Designing a nanobody against an HMA domain-containing protein

The target was an HMA domain-containing protein from Bacteroidota: MPVSIYKTNITSKVKIKKVKPLLDALLHNEKWNFDLDDCDKILRIDSSKNVNNSIVAALHNAGFKCEELF

The starting nanobody, numbered sequentially along its chain: QVQLVESGGGLVQAGDSLRLSCAASGRTSDILEVAWFRQAPGKEREFVAAITWKRGYTYYADSVRGRFTISKDNAKNTVNLRMNSLKSEDTAIYYCAAMVTYRFRSRFAPEAYDYWGQGTQVTVSS

Predicted starting complex, target first:
Amino acid sequence: MPVSIYKTNITSKVKIKKVKPLLDALLHNEKWNFDLDDCDKILRIDSSKNVNNSIVAALHNAGFKCEELF
Amino acid sequence: QVQLVESGGGLVQAGDSLRLSCAASGRTSDILEVAWFRQAPGKEREFVAAITWKRGYTYYADSVRGRFTISKDNAKNTVNLRMNSLKSEDTAIYYCAAMVTYRFRSRFAPEAYDYWGQGTQVTVSS
């Protein structure tokens, strides 16, 4: 299963809770998680493709930064 | 599948500048990130700087931040390390390393990188 890796400014579990409804609405069956120990505050999405623009736009509209790392 | 060749090392005086180059060949489209590591005598290999291949995000060890600049020349598939204000503690063998598989390991760890060059010696005399 391909994986999408994003650099974010989502630095805490509180912020994860704020973005969880947005991610759940866009990612029906895809698993996602954050790696807050990484300096890039990694968002990992187990998705084949083509959710990148939707994820970036949704997080940006919610006031967060999100961009493909690679 | 990826080959890396470092160049530009040498003997310089403290306060001098030096430019290292890492020429990548082979399946360079597979590269996610290129990093420079260095190893001083009797020490473990340590992270210096990295640049993501496609996006160009840069990362620096605290000990070199503000003095070293990593950049990528897309036309030549070459990653450069400009080293300014060199100190004796910068003396080391400098290695170029490429990540082609994201392994969920810290970029500061050598284990995050799949391919390695042979190294180029940098010696900074006082």

Every structure and every verdict on binding here came from computed predictions, not from measurement.

1. The first candidate carried E33L + R55G + M99E + S106R and was a poorer predicted binder than the start, with no reliable pose. In the starting binder, R55 in CDR2 had formed a salt bridge with target E68 and lain against target F70, which binder M99 also touched. Removing the arginine or putting a charge beside that ring could have hurt, but neither swap was tested alone.

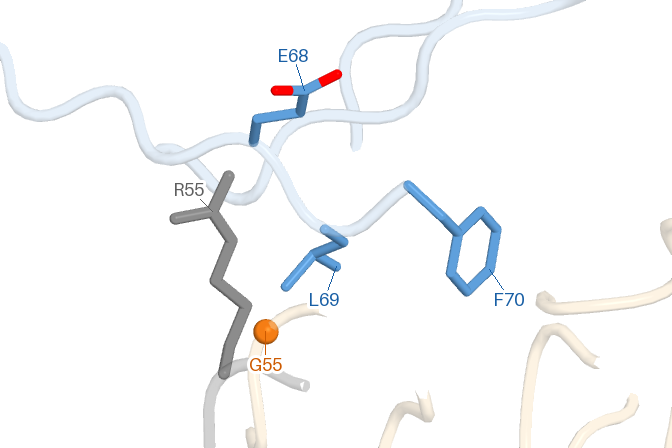
R55G beside target E68, L69 and F70, with the old side chain gray, the new one orange and target residues blue. These views use one predicted model apiece and draw its polar contacts as dashes; the text counts only contacts that most of the models share.

2. With R55L + R107T, predicted binding was reduced, and the start remained the running best. No dependable pose emerged. The binder's arginines had paired with target E68 and D40 respectively, and neutral replacements could not make those salt bridges, a plausible cost on this acidic surface.

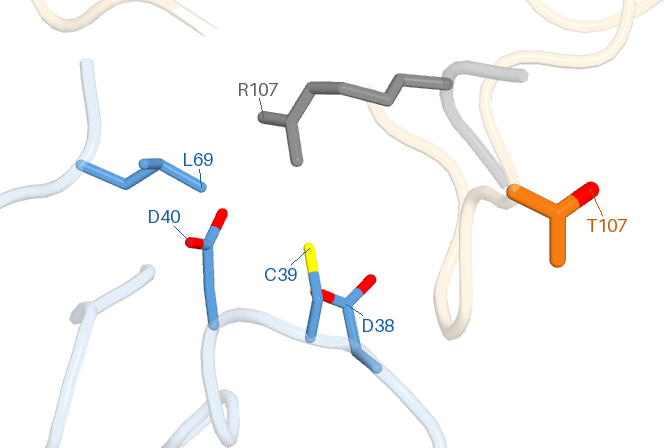
R107T overlaid on the earlier pose, near target D38, C39, D40 and L69.

3. F104M, in CDR3, left predicted binding essentially unchanged and was not kept. The phenylalanine had rested on target R44, whereas methionine only grazed R44 and D35. The ring seemed to contribute little.

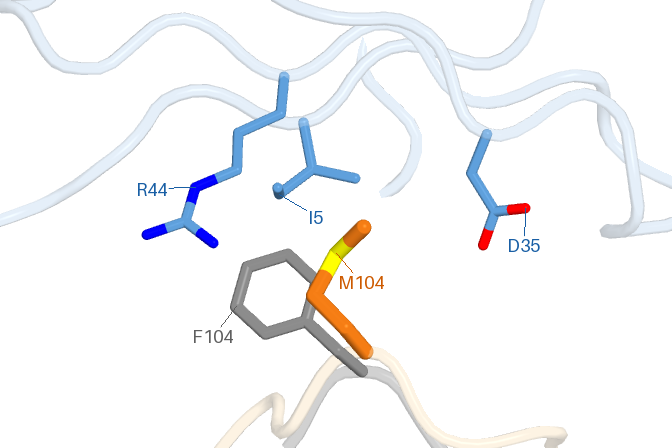
F104M with target I5, D35 and R44.

4. E33T, in CDR1, was expected to enhance affinity and became the running best. Both side chains only brushed target F70, but elsewhere binder F104 gained contact with target D35, and binder F108 with target C39. Shedding a long, charged side chain may have let the loops settle closer.

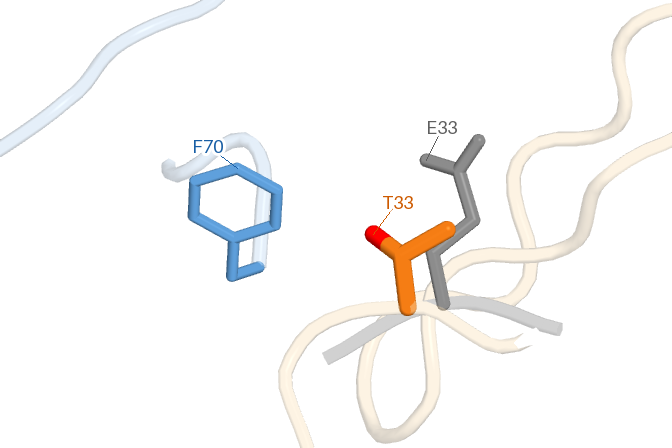
E33T next to target F70.

5. The modelled interaction got stronger with Y57F + F104P, and both swaps were carried forward. Binder Y57 in CDR2 had been lying against target K7 and L69, and phenylalanine kept these while also touching E67. Proline at 104 gave up the contacts with target D35 and R44, so those appeared dispensable. Which swap brought the gain was unresolved.

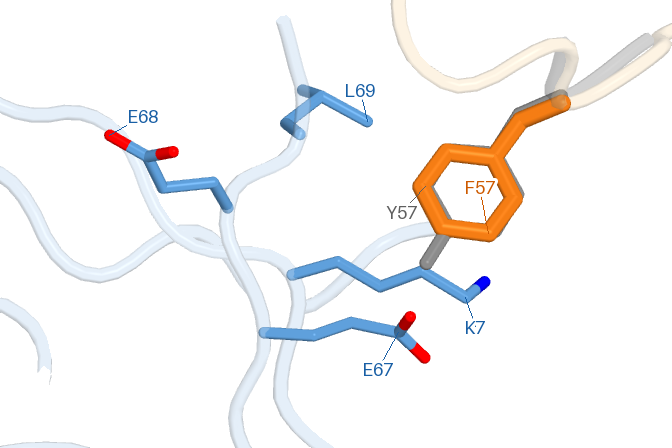
Y57F among target K7, E67, E68 and L69.

6. L32F + Y59W gave a far poorer predicted binder, which could not be placed with confidence. Binder L32 in CDR1 had leaned on target F70, while Y59 in CDR2 had covered target C39 and D40 and hydrogen-bonded to D40. Both replacements were bulkier, and tryptophan lacked the hydroxyl, so crowding or a lost bond might have been responsible.

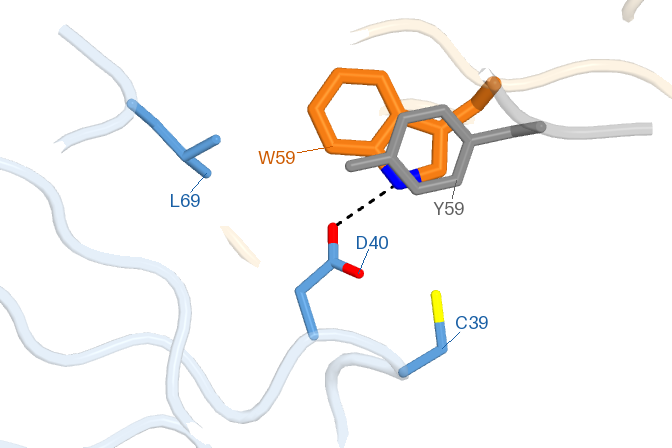
Y59W near target C39, D40 and L69.

7. For L32R + T52I + F57Y + R107S, predicted binding was sharply reduced, and the pose was uncertain. Binder L32 and T52 had both met target F70. R107 in CDR3 had been bridging to target D38 and D40 while resting on I42, which a short, neutral serine could hardly reproduce. Tyrosine at 57 had been tolerated earlier, making it a less likely culprit.

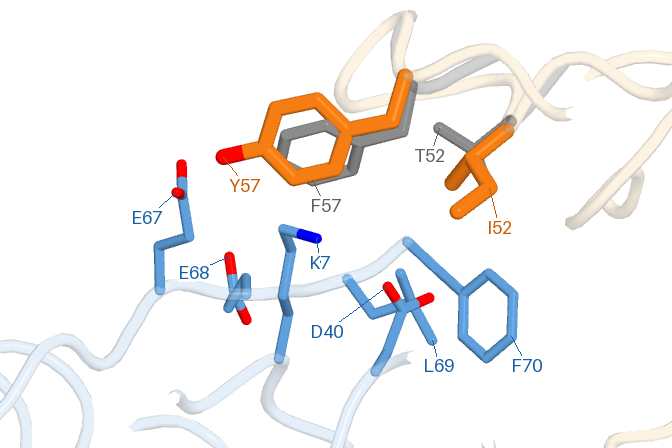
F57Y and T52I overlaid on the earlier pose, with target K7, D40, E67, E68, L69 and F70.

8. L32I + K54I + F57Y + R107G was expected to reduce affinity greatly. The model found no convincing arrangement. Glycine removed the binder's salt bridges at 107, and branched isoleucines replaced L32 and K54, both neighbours of target F70. The blame could not be divided.

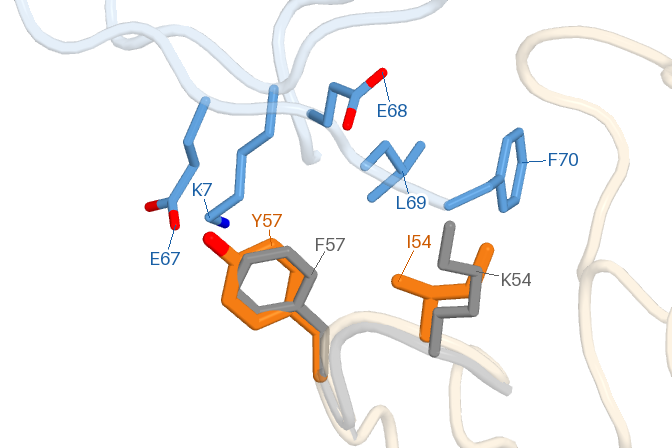
F57Y and K54I superimposed on the earlier pose, beside target K7, E67, E68, L69 and F70.

9. With K54S + R55H + F57V + Y102E, the modelled interaction became much weaker and had no trustworthy geometry. All of these binder positions had touched the target's last residues, L69 or F70. Y102 in CDR3 had also covered target I5 and I42, a hydrophobic patch probably ill suited to glutamate.

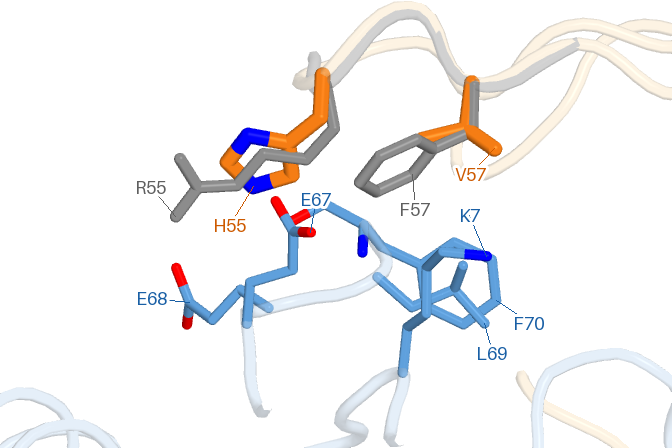
R55H and F57V overlaid on the earlier pose, with target K7, E67, E68, L69 and F70.

10. Y59G + R107I made a far poorer predicted binder, again without a settled pose. Target D40 had received a hydrogen bond from binder Y59 and a salt bridge from R107. Neither new side chain could offer a polar partner, which likely explained the loss.

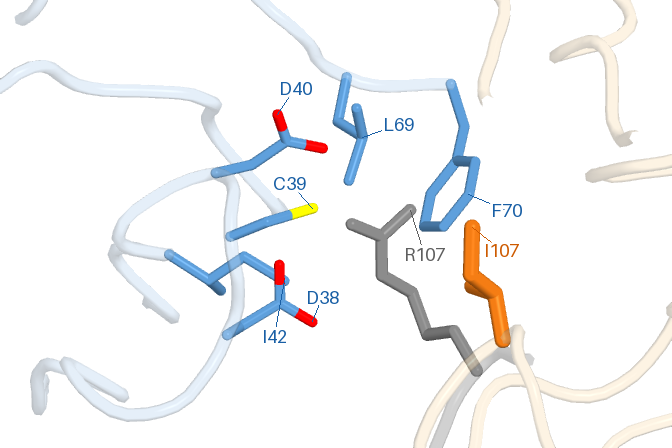
R107I superimposed on the earlier pose, near target D38, C39, D40, I42, L69 and F70.

11. Y59K alone greatly reduced predicted binding. The lysine still touched target C39 and even formed a salt bridge with D40, and binder T52 gained contact with target L69. However, binder Y102 and R107 both lost target I42. A complementary charge was apparently no substitute for tyrosine's ring and hydroxyl, which may have held the wider interface in position.

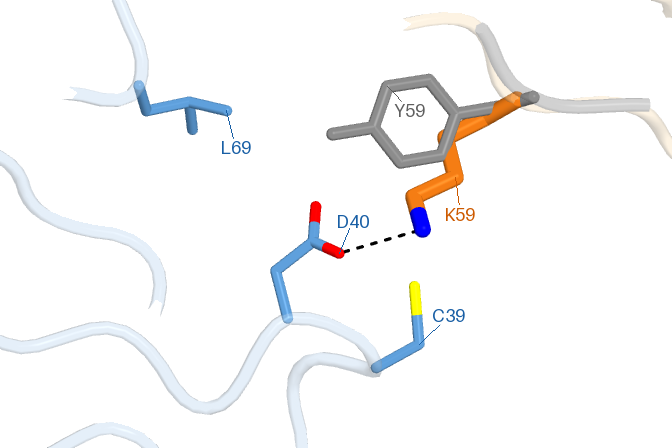
Y59K with target C39, D40 and L69.

12. T33S + T101I + R105G + E111S improved predicted binding, and this candidate became the running best. Serine at 33 rested on target F70, which threonine had only skimmed. In CDR3, G105 brushed target D35, while positions 101 and 111 still made no lasting contact. Binder T52 gained a hydrogen bond to the backbone of target L69, and binder M99 settled against F70. This suggested a snugger fit around the target's end, though no single swap could be credited.

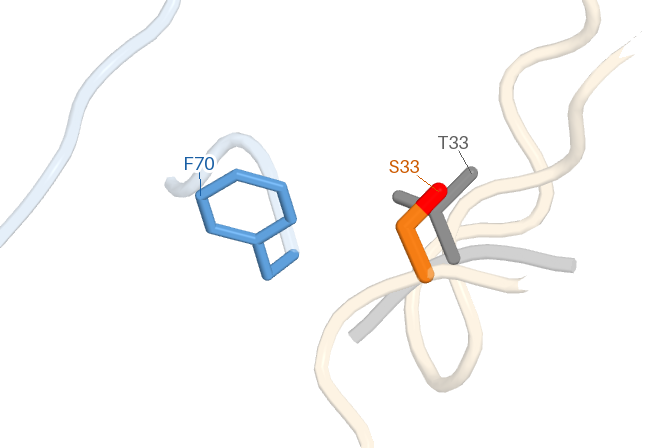
T33S beside target F70.

13. F57L + Y102I was a much poorer predicted binder. Leucine at 57 lost target K7 and E67 and scarcely reached L69. Isoleucine at 102 kept target I5 and F70 but exchanged I42 for V3. Binder T52 lost its backbone hydrogen bond, and R55 its contact with target L69. Hydrophobicity alone seemed insufficient without the reach of the rings.

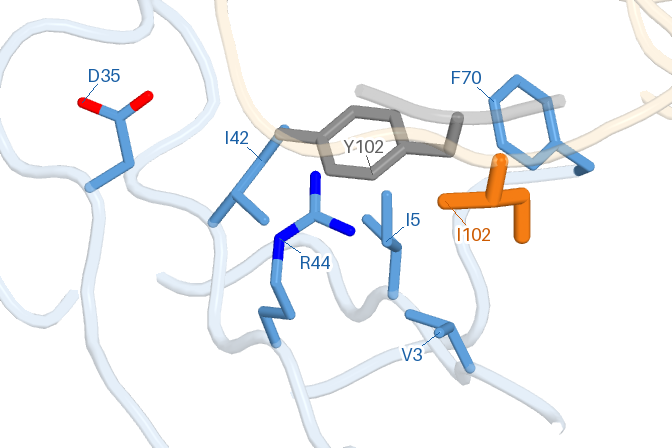
Y102I among target V3, I5, D35, I42, R44 and F70.

14. Under T52V + R55Y + F57M + Y59H, the modelled interaction got far weaker, although many contacts survived. Valine, lacking threonine's hydroxyl, lost the bond to the target's L69 backbone. Tyrosine at 55 hydrogen-bonded to target E68 but could not keep the arginine's salt bridge, by then with E67. Methionine lost target K7, histidine kept the D40 bond but lost C39, and binder M99 left F70. These losses may have added up.

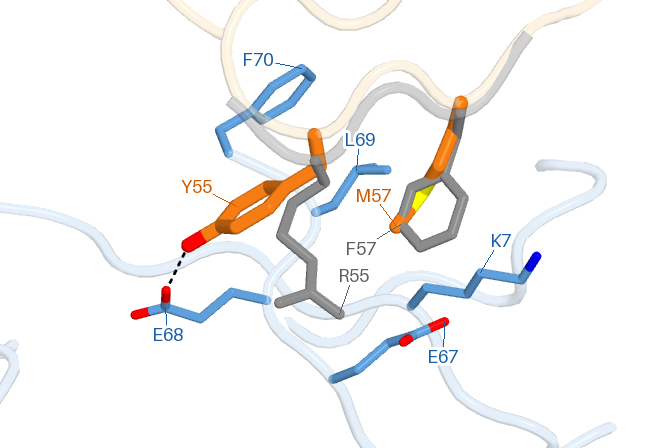
R55Y and F57M with target K7, E67, E68, L69 and F70.

15. K54L, in CDR2, was expected to reduce affinity steeply, and no credible pose remained. The lysine had made only glancing contact with target F70, so the contacts did not explain the result.

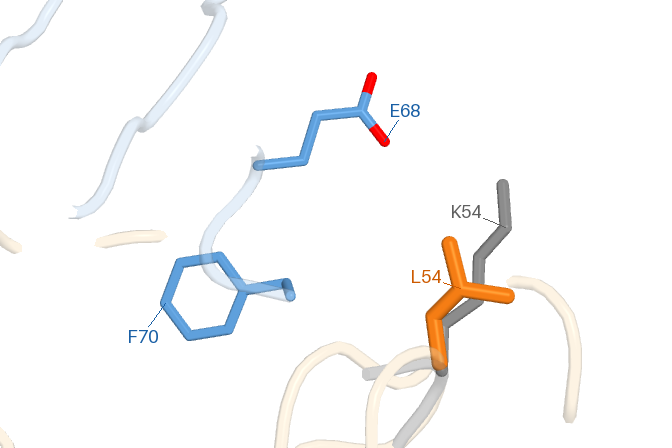
K54L overlaid on the earlier pose, near target E68 and F70.

16. K54I likewise left predicted binding much reduced and the pose undefined. Since both hydrophobic replacements fared badly, lysine's charge or preference for water may have mattered more than its faint touch on target F70.

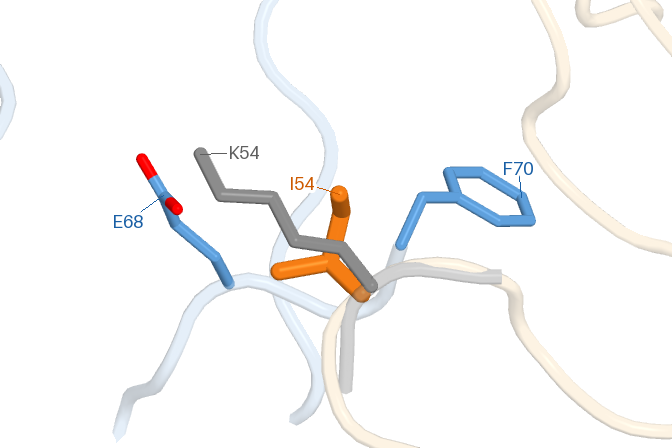
K54I overlaid on the earlier pose, near target E68 and F70.

17. L32M + Y59L + Y102Q + R107E produced a far poorer predicted binder with no reliable placement. Glutamate at 107 would have faced target D38 and D40 with a like charge. The binder also lost the tyrosines that had covered target C39 and the I5 and I42 patch, so several causes were possible.

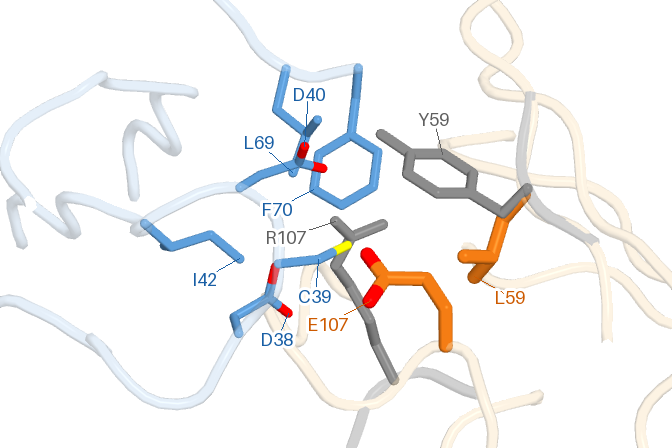
R107E and Y59L superimposed on the earlier pose, with target D38, C39, D40, I42, L69 and F70.

18. With D30S, in CDR1, predicted binding stayed about level, and the swap was not retained. Neither side chain made steady contact with the target.

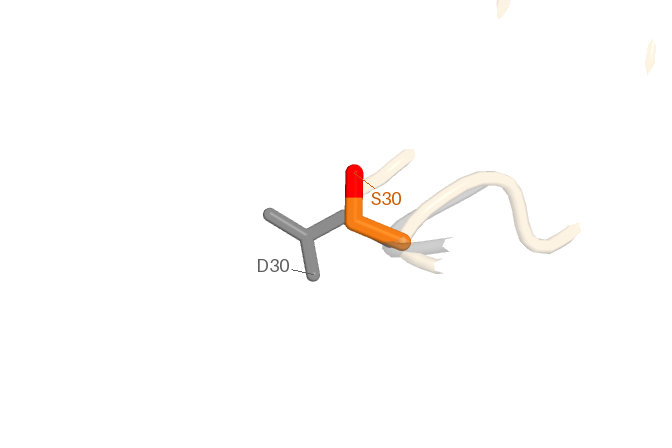
D30S, with no target residue close enough to be drawn.

The overall best was candidate 12, carrying E33S + Y57F + T101I + F104P + R105G + E111S relative to the start. It was a far better predicted binder, although its modelled interface was only moderately certain.

Its sequence: QVQLVESGGGLVQAGDSLRLSCAASGRTSDILSVAWFRQAPGKEREFVAAITWKRGFTYYADSVRGRFTISKDNAKNTVNLRMNSLKSEDTAIYYCAAMVIYRPGSRFAPSAYDYWGQGTQVTVSS

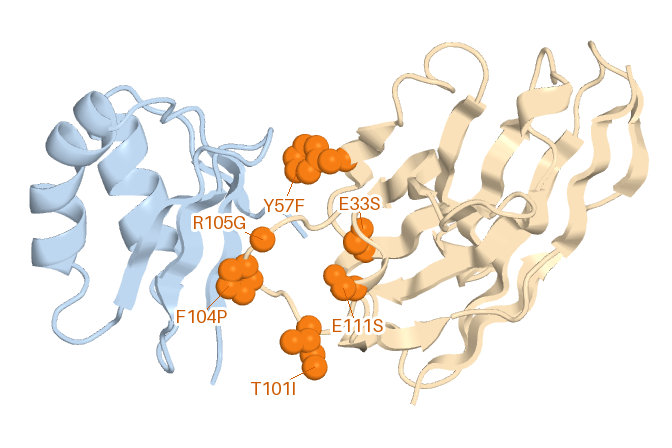
The final complex, with the target pale blue, the binder pale orange and side chains that differ from the start as orange spheres.

The predictions favored a binder that enclosed the target's terminal F70 with L32, a small residue at 33, T52, R55, M99 and Y102. They favored a hydroxyl at binder 52 for the target's L69 backbone, arginine at 55 for target E67 and E68, phenylalanine at 57 across target K7, E67 and L69, and tyrosine at 102 over target I5 and I42. The target's D38–D40 loop was best met by binder Y59 and R107, with F108 against C39.

Binder positions 30 and 104 looked tolerant. The clearest things to avoid were lysine at 59 and leucine or isoleucine at 54. Removing the arginines at 55 and 107 or the rings at 57 and 102 also went with weaker predicted binding, though only in combination with other swaps.